The binder covers a mostly helical surface of cytidylate kinase from Ignicoccus hospitalis, where aromatic and aliphatic side chains lie among charged ones and adjoining loops extend the site. Every structure, contact and effect on binding described here is computed, and none has been measured in a laboratory.

Target sequence: MTVVVISGPPGSGKSTVAKKLASELGLRFVSAGSVFRKLAEEIGVSLLELNEMALKDPEIDLRIDRMVLEEARRGNVVIEAHLGGWVAAPYADVNVYLTAPLEERAKRIARRDGISYEEALEEILSREEVQWIRFRKLYGFDVASLEIFDLVVNTALMGPEAVVETIKRMLL

Starting minibinder, 69 residues: SIEEILAGLSPEELREIAEILLERQGGSDPAISVFSRLVLRILERYPGDADYREVAIRYLAKAIRRAAQ

Each mutant is made from the current lead, the best design so far, and compared with it. All mutations are in the binder.

## Mutant 1

Problem: Can I order aspartate 51 to tryptophan without worrying about losing binding?

Solution: No, predicted binding drops sharply. Asp51, on binder helix 4, forms salt bridges with target Arg66 and Arg73. Tryptophan lies against target Leu69, Glu70 and Arg73, but this packing apparently cannot replace a well-placed negative charge. The starting design remains the lead.

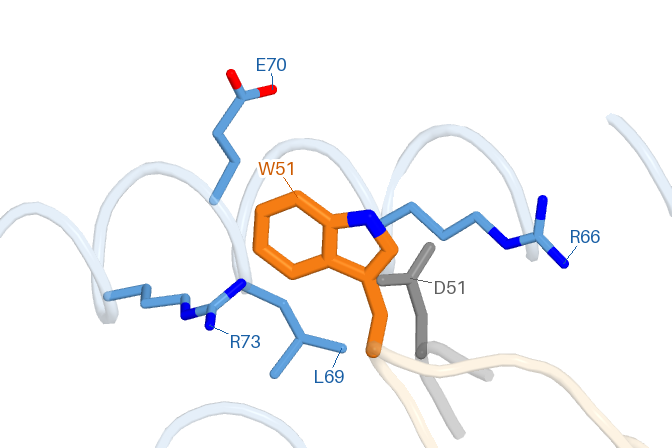
Aspartate 51 to tryptophan, with the old side chain gray, the new one orange, and target Arg66, Leu69, Glu70 and Arg73 blue. Dashes in these pictures mark polar contacts in a single prediction; some don't hold up in repeat predictions, and the text doesn't count them.

## Mutant 2

Problem: Rate proline 30 to tyrosine plus arginine 45 to tryptophan as positive, negative, or null for affinity.

Solution: Negative, by prediction. On binder helix 3, Tyr30 keeps proline's contact with target Glu147 and adds Ser145, while position 45 shifts from target Leu138 to Gly140. Binder Tyr52 also loses its contacts with target Asp65 and Trp86, so the larger rings may disturb the fit elsewhere. Neither mutation can be blamed alone, and both are dropped.

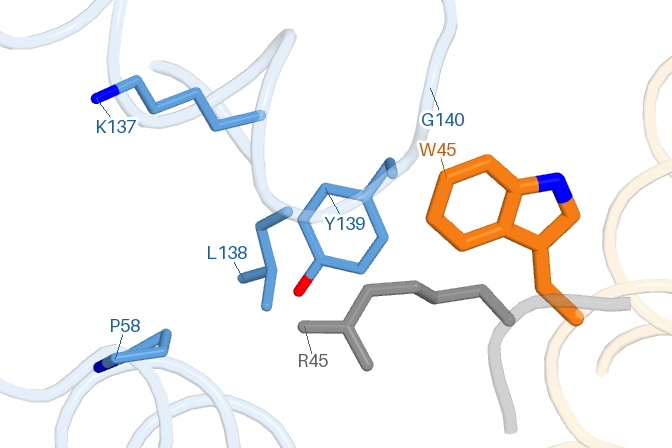
Arginine 45 to tryptophan, near target Lys137, Leu138, Tyr139 and Gly140.

## Mutant 3

Problem: With leucine 14 to isoleucine and tyrosine 52 to phenylalanine, does the binder still hold onto the target as well as before?

Solution: Yes, about as well in the prediction. Position 14, on helix 2, makes no lasting target contact with either side chain. On helix 4, Phe52 gives up tyrosine's hydrogen bond to target Asp65, still rests against Leu62, Asp65 and Trp86, and adds Arg66. The lead is unchanged.

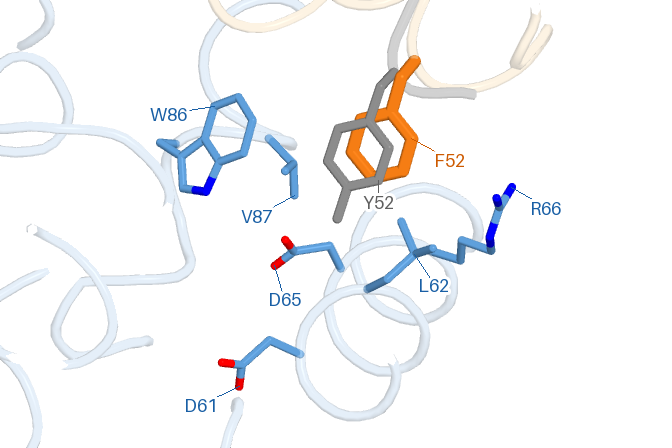
Tyrosine 52 to phenylalanine, among target Leu62, Asp65, Arg66 and Trp86.

## Mutant 4

Problem: Can I order phenylalanine 35 to serine with tyrosine 59 to phenylalanine without risking binding?

Solution: No, binding is expected to fall. On helix 3, the small Ser35 loses phenylalanine's contact with target Ile148. On helix 4, Phe59 touches target Trp86, Ala89 and Pro90 but lacks the hydroxyl that bonds to the Trp86 backbone. Either loss could matter, and neither mutation is kept.

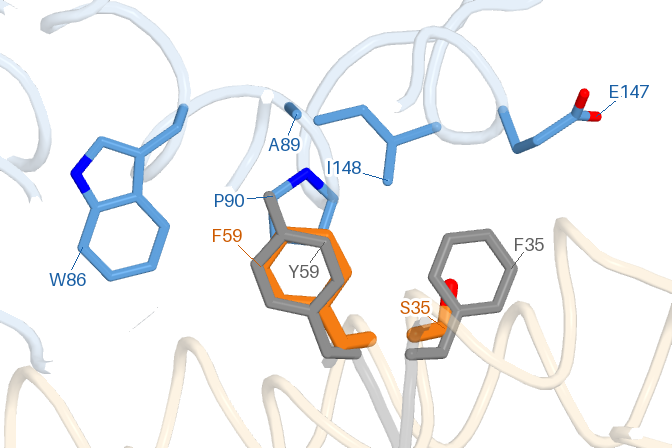
Tyrosine 59 to phenylalanine and phenylalanine 35 to serine, with target Trp86, Ala89, Pro90 and Ile148.

## Mutant 5

Problem: Is tyrosine 46 to phenylalanine positive, negative, or null for affinity?

Solution: Positive, as modelled. This binder loop residue sits against target Leu62 and Tyr139 before and after, while binder Val34 gains a contact with target Ser145. The contacts offer little explanation, though a ring without a hydroxyl may suit these largely nonpolar neighbors better. This mutant becomes the current lead.

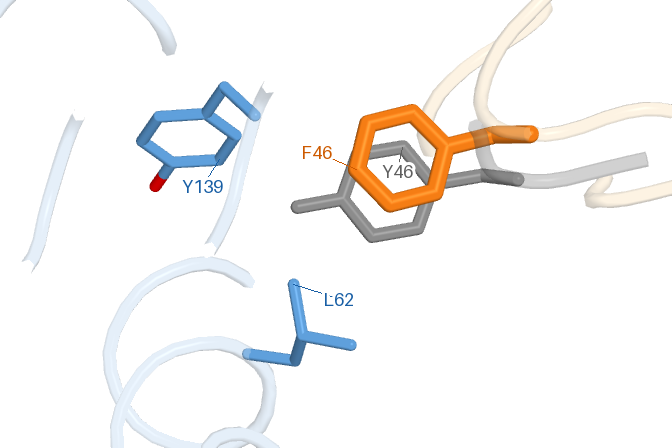
Tyrosine 46 to phenylalanine, beside target Leu62 and Tyr139.

## Mutant 6

Problem: Does the aspartate 51 to glutamate mutant hold onto the target as well as the current lead?

Solution: No, it is predicted to hold on less well. Glu51 keeps the salt bridge with target Arg66, loses the one with Arg73, and approaches the negatively charged Glu70. The extra methylene probably puts the charge out of position, so Asp51 stays.

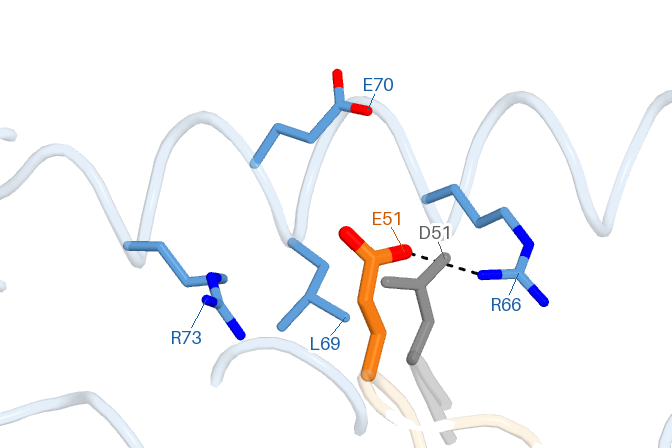
Aspartate 51 to glutamate, with target Arg66, Glu70 and Arg73.

## Mutant 7

Problem: Can I order tyrosine 52 to phenylalanine on the current lead without worrying about binding?

Solution: Yes, predicted binding improves slightly. The ring leaves target Asp65, keeps Leu62 and Trp86, and gains Arg66 and Tyr139. This packing may outweigh the lost hydrogen bond. Mutant 3 shows no such benefit, but it differs at binder positions 14 and 46. The new lead carries Phe46 and Phe52.

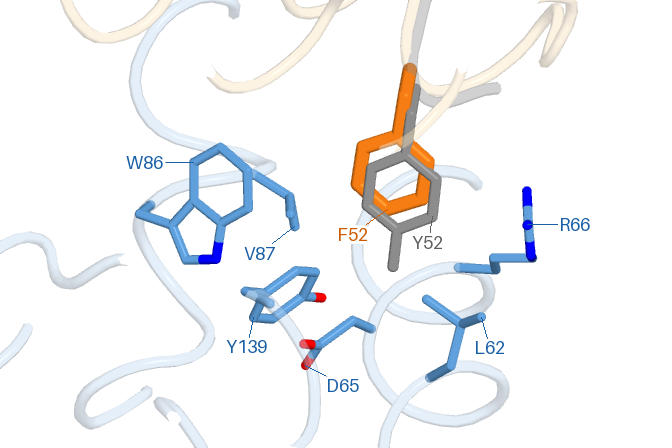
Tyrosine 52 to phenylalanine, with target Leu62, Asp65, Arg66, Trp86 and Tyr139.

## Mutant 8

Problem: Rate valine 34 to threonine as positive, negative, or null for affinity.

Solution: Null, by prediction. Val34, on helix 3, touches target Ser145 and Glu147. The similarly sized threonine keeps the Glu147 contact and hydrogen bonds to Ser145, perhaps only repaying the cost of taking its hydroxyl from water. The lead retains valine.

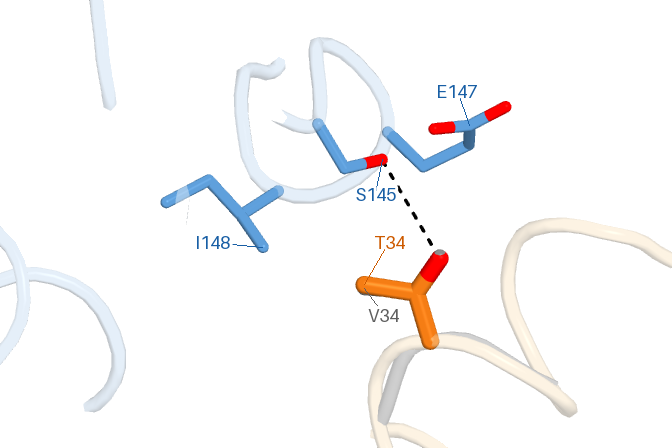
Valine 34 to threonine, near target Ser145, Glu147 and Ile148.

## Mutant 9

Problem: Does a mutant combining proline 11 to asparagine with valine 34 to threonine hold on as well as the lead?

Solution: Yes, its modelled hold is about equal. Position 11, on helix 2, has no persistent target contact before or after. Thr34 keeps valine's contacts with target Ser145 and Glu147 and again adds the Ser145 hydrogen bond without evident benefit. Neither mutation is carried forward.

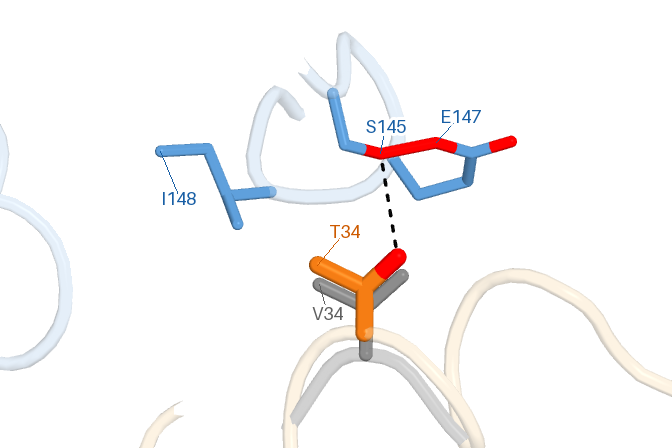
Valine 34 to threonine, with target Ser145, Glu147 and Ile148.

## Mutant 10

Problem: Can I order valine 34 to histidine with phenylalanine 52 to leucine and keep binding?

Solution: No, a large loss is predicted. His34 keeps valine's contacts with target Ser145 and Glu147. Leu52 retains target Trp86 but loses Leu62, Arg66 and Tyr139, and binder Phe46 also parts from target Leu62. Removing the broad ring is a plausible cause, although histidine may contribute. The lead stands.

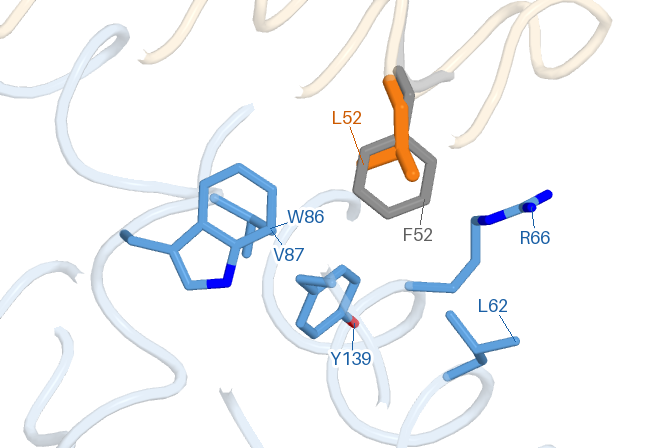
Phenylalanine 52 to leucine, among target Leu62, Arg66, Trp86 and Tyr139.

## Mutant 11

Problem: Rate glutamate 54 to aspartate as positive, negative, or null for affinity.

Solution: Negative, as computed. On helix 4, Asp54 preserves the salt bridge with target Arg73 and the hydrogen bond to Tyr91, but no longer packs against that tyrosine. Glutamate's extra carbon probably supplies useful contact, and Glu54 stays.

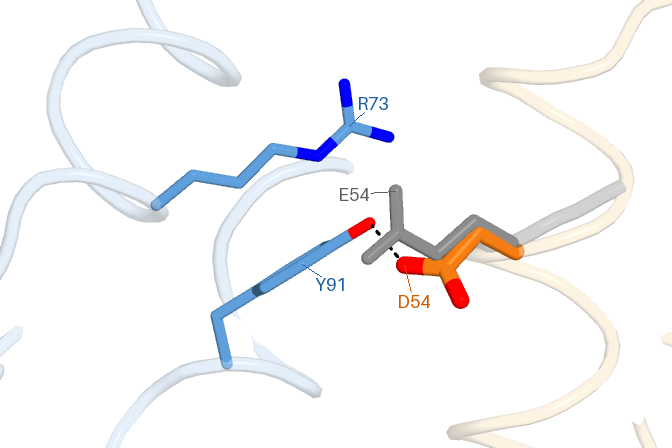
Glutamate 54 to aspartate, beside target Arg73 and Tyr91.

## Mutant 12

Problem: After arginine 41 to alanine and arginine 58 to asparagine, does the binder hold on as well as before?

Solution: Yes, it is expected to hold about as well. Ala41, on helix 3, still touches target Phe141, and Asn58, on helix 4, still meets target Pro90 and Tyr91. Neither arginine forms a salt bridge with the target in the lead, which may explain the tolerance. The lead is unchanged.

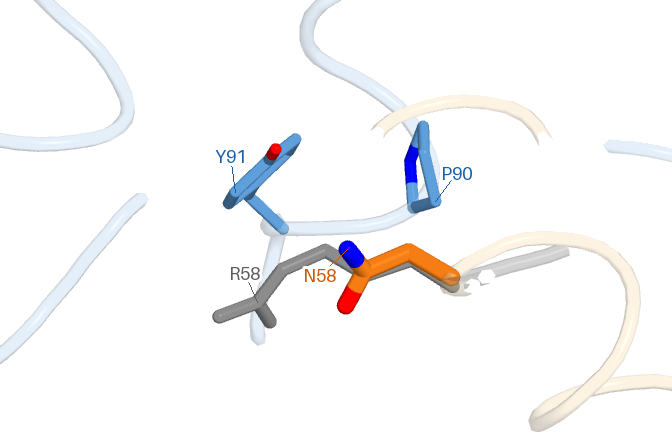
Arginine 58 to asparagine, beside target Pro90 and Tyr91.

## Mutant 13

Problem: Can I order leucine 38 to valine with arginine 58 to tyrosine without losing binding?

Solution: No, predicted binding is far worse. In the lead, Leu38 on helix 3 meets target Phe141, and binder Arg58 meets target Pro90 and Tyr91. The mutant cannot be placed reliably on the target, so contacts cannot explain the result or separate the mutations. Both are discarded.

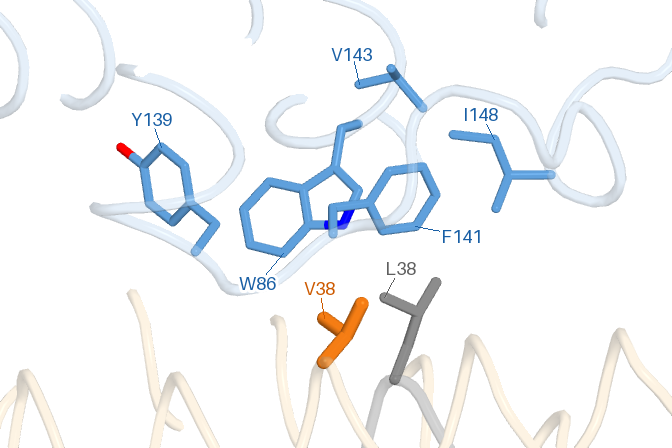
Leucine 38 to valine, with target Trp86, Tyr139, Phe141 and Ile148.

## Mutant 14

Problem: Rate phenylalanine 35 to methionine plus leucine 38 to asparagine as positive, negative, or null for affinity.

Solution: Positive, by prediction. Met35 only grazes target Ile148, which phenylalanine rests against, while Asn38 keeps leucine's contact with target Phe141. Nearby, binder Ala31, Val34 and Ile42 gain contacts with target Glu147, Ile148 and Phe141, respectively, as some other contacts lapse. Helix 3 may settle into a better fit, but neither mutation can be credited alone. Both join the lead.

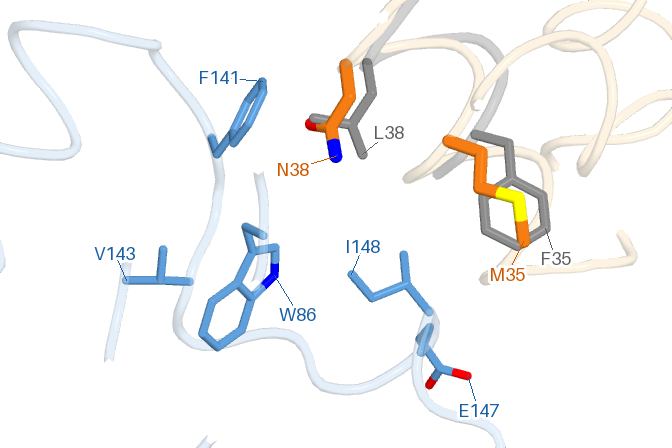
Leucine 38 to asparagine and phenylalanine 35 to methionine, with target Trp86, Phe141, Glu147 and Ile148.

## What the target wants

Mutant 14 is the best design overall, with far better predicted binding than the start. It carries phenylalanine 35 to methionine, leucine 38 to asparagine, tyrosine 46 to phenylalanine and tyrosine 52 to phenylalanine.

Final sequence: SIEEILAGLSPEELREIAEILLERQGGSDPAISVMSRNVLRILERFPGDADFREVAIRYLAKAIRRAAQ

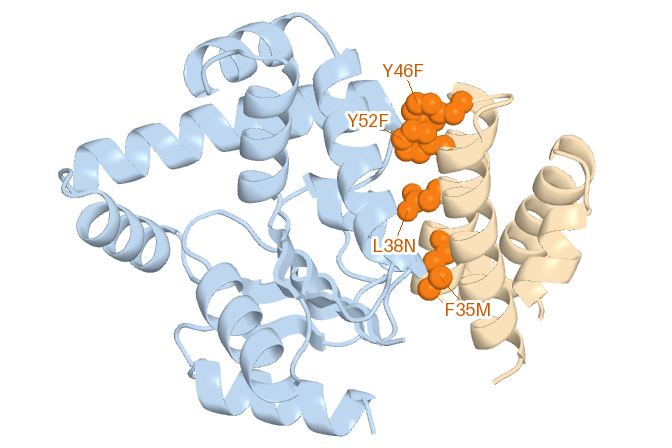
The final complex, with the target pale blue, the binder pale orange, and side chains that differ from the start as orange spheres.

The predictions favor acids of particular lengths facing the target's arginines: binder Asp51 bridging target Arg66 and Arg73, and binder Glu54 reaching target Arg73 and Tyr91. They also favor phenylalanine at binder positions 46 and, more slightly, 52, against target Leu62 and Tyr139. On helix 3, Met35 and Asn38 are favored as a pair near target Ile148 and Phe141.

Binder Asp49 pairs with target Arg66, and binder Arg45 and Tyr59 hydrogen bond to the target backbone, though their separate contributions are untested. The binder tolerates threonine at 34, and alanine at 41 together with asparagine at 58.

The predictions disfavor tryptophan or glutamate at binder position 51 and aspartate at 54. They also argue against the binder combinations Tyr30 with Trp45, Ser35 with Phe59, His34 with Leu52, and Val38 with Tyr58.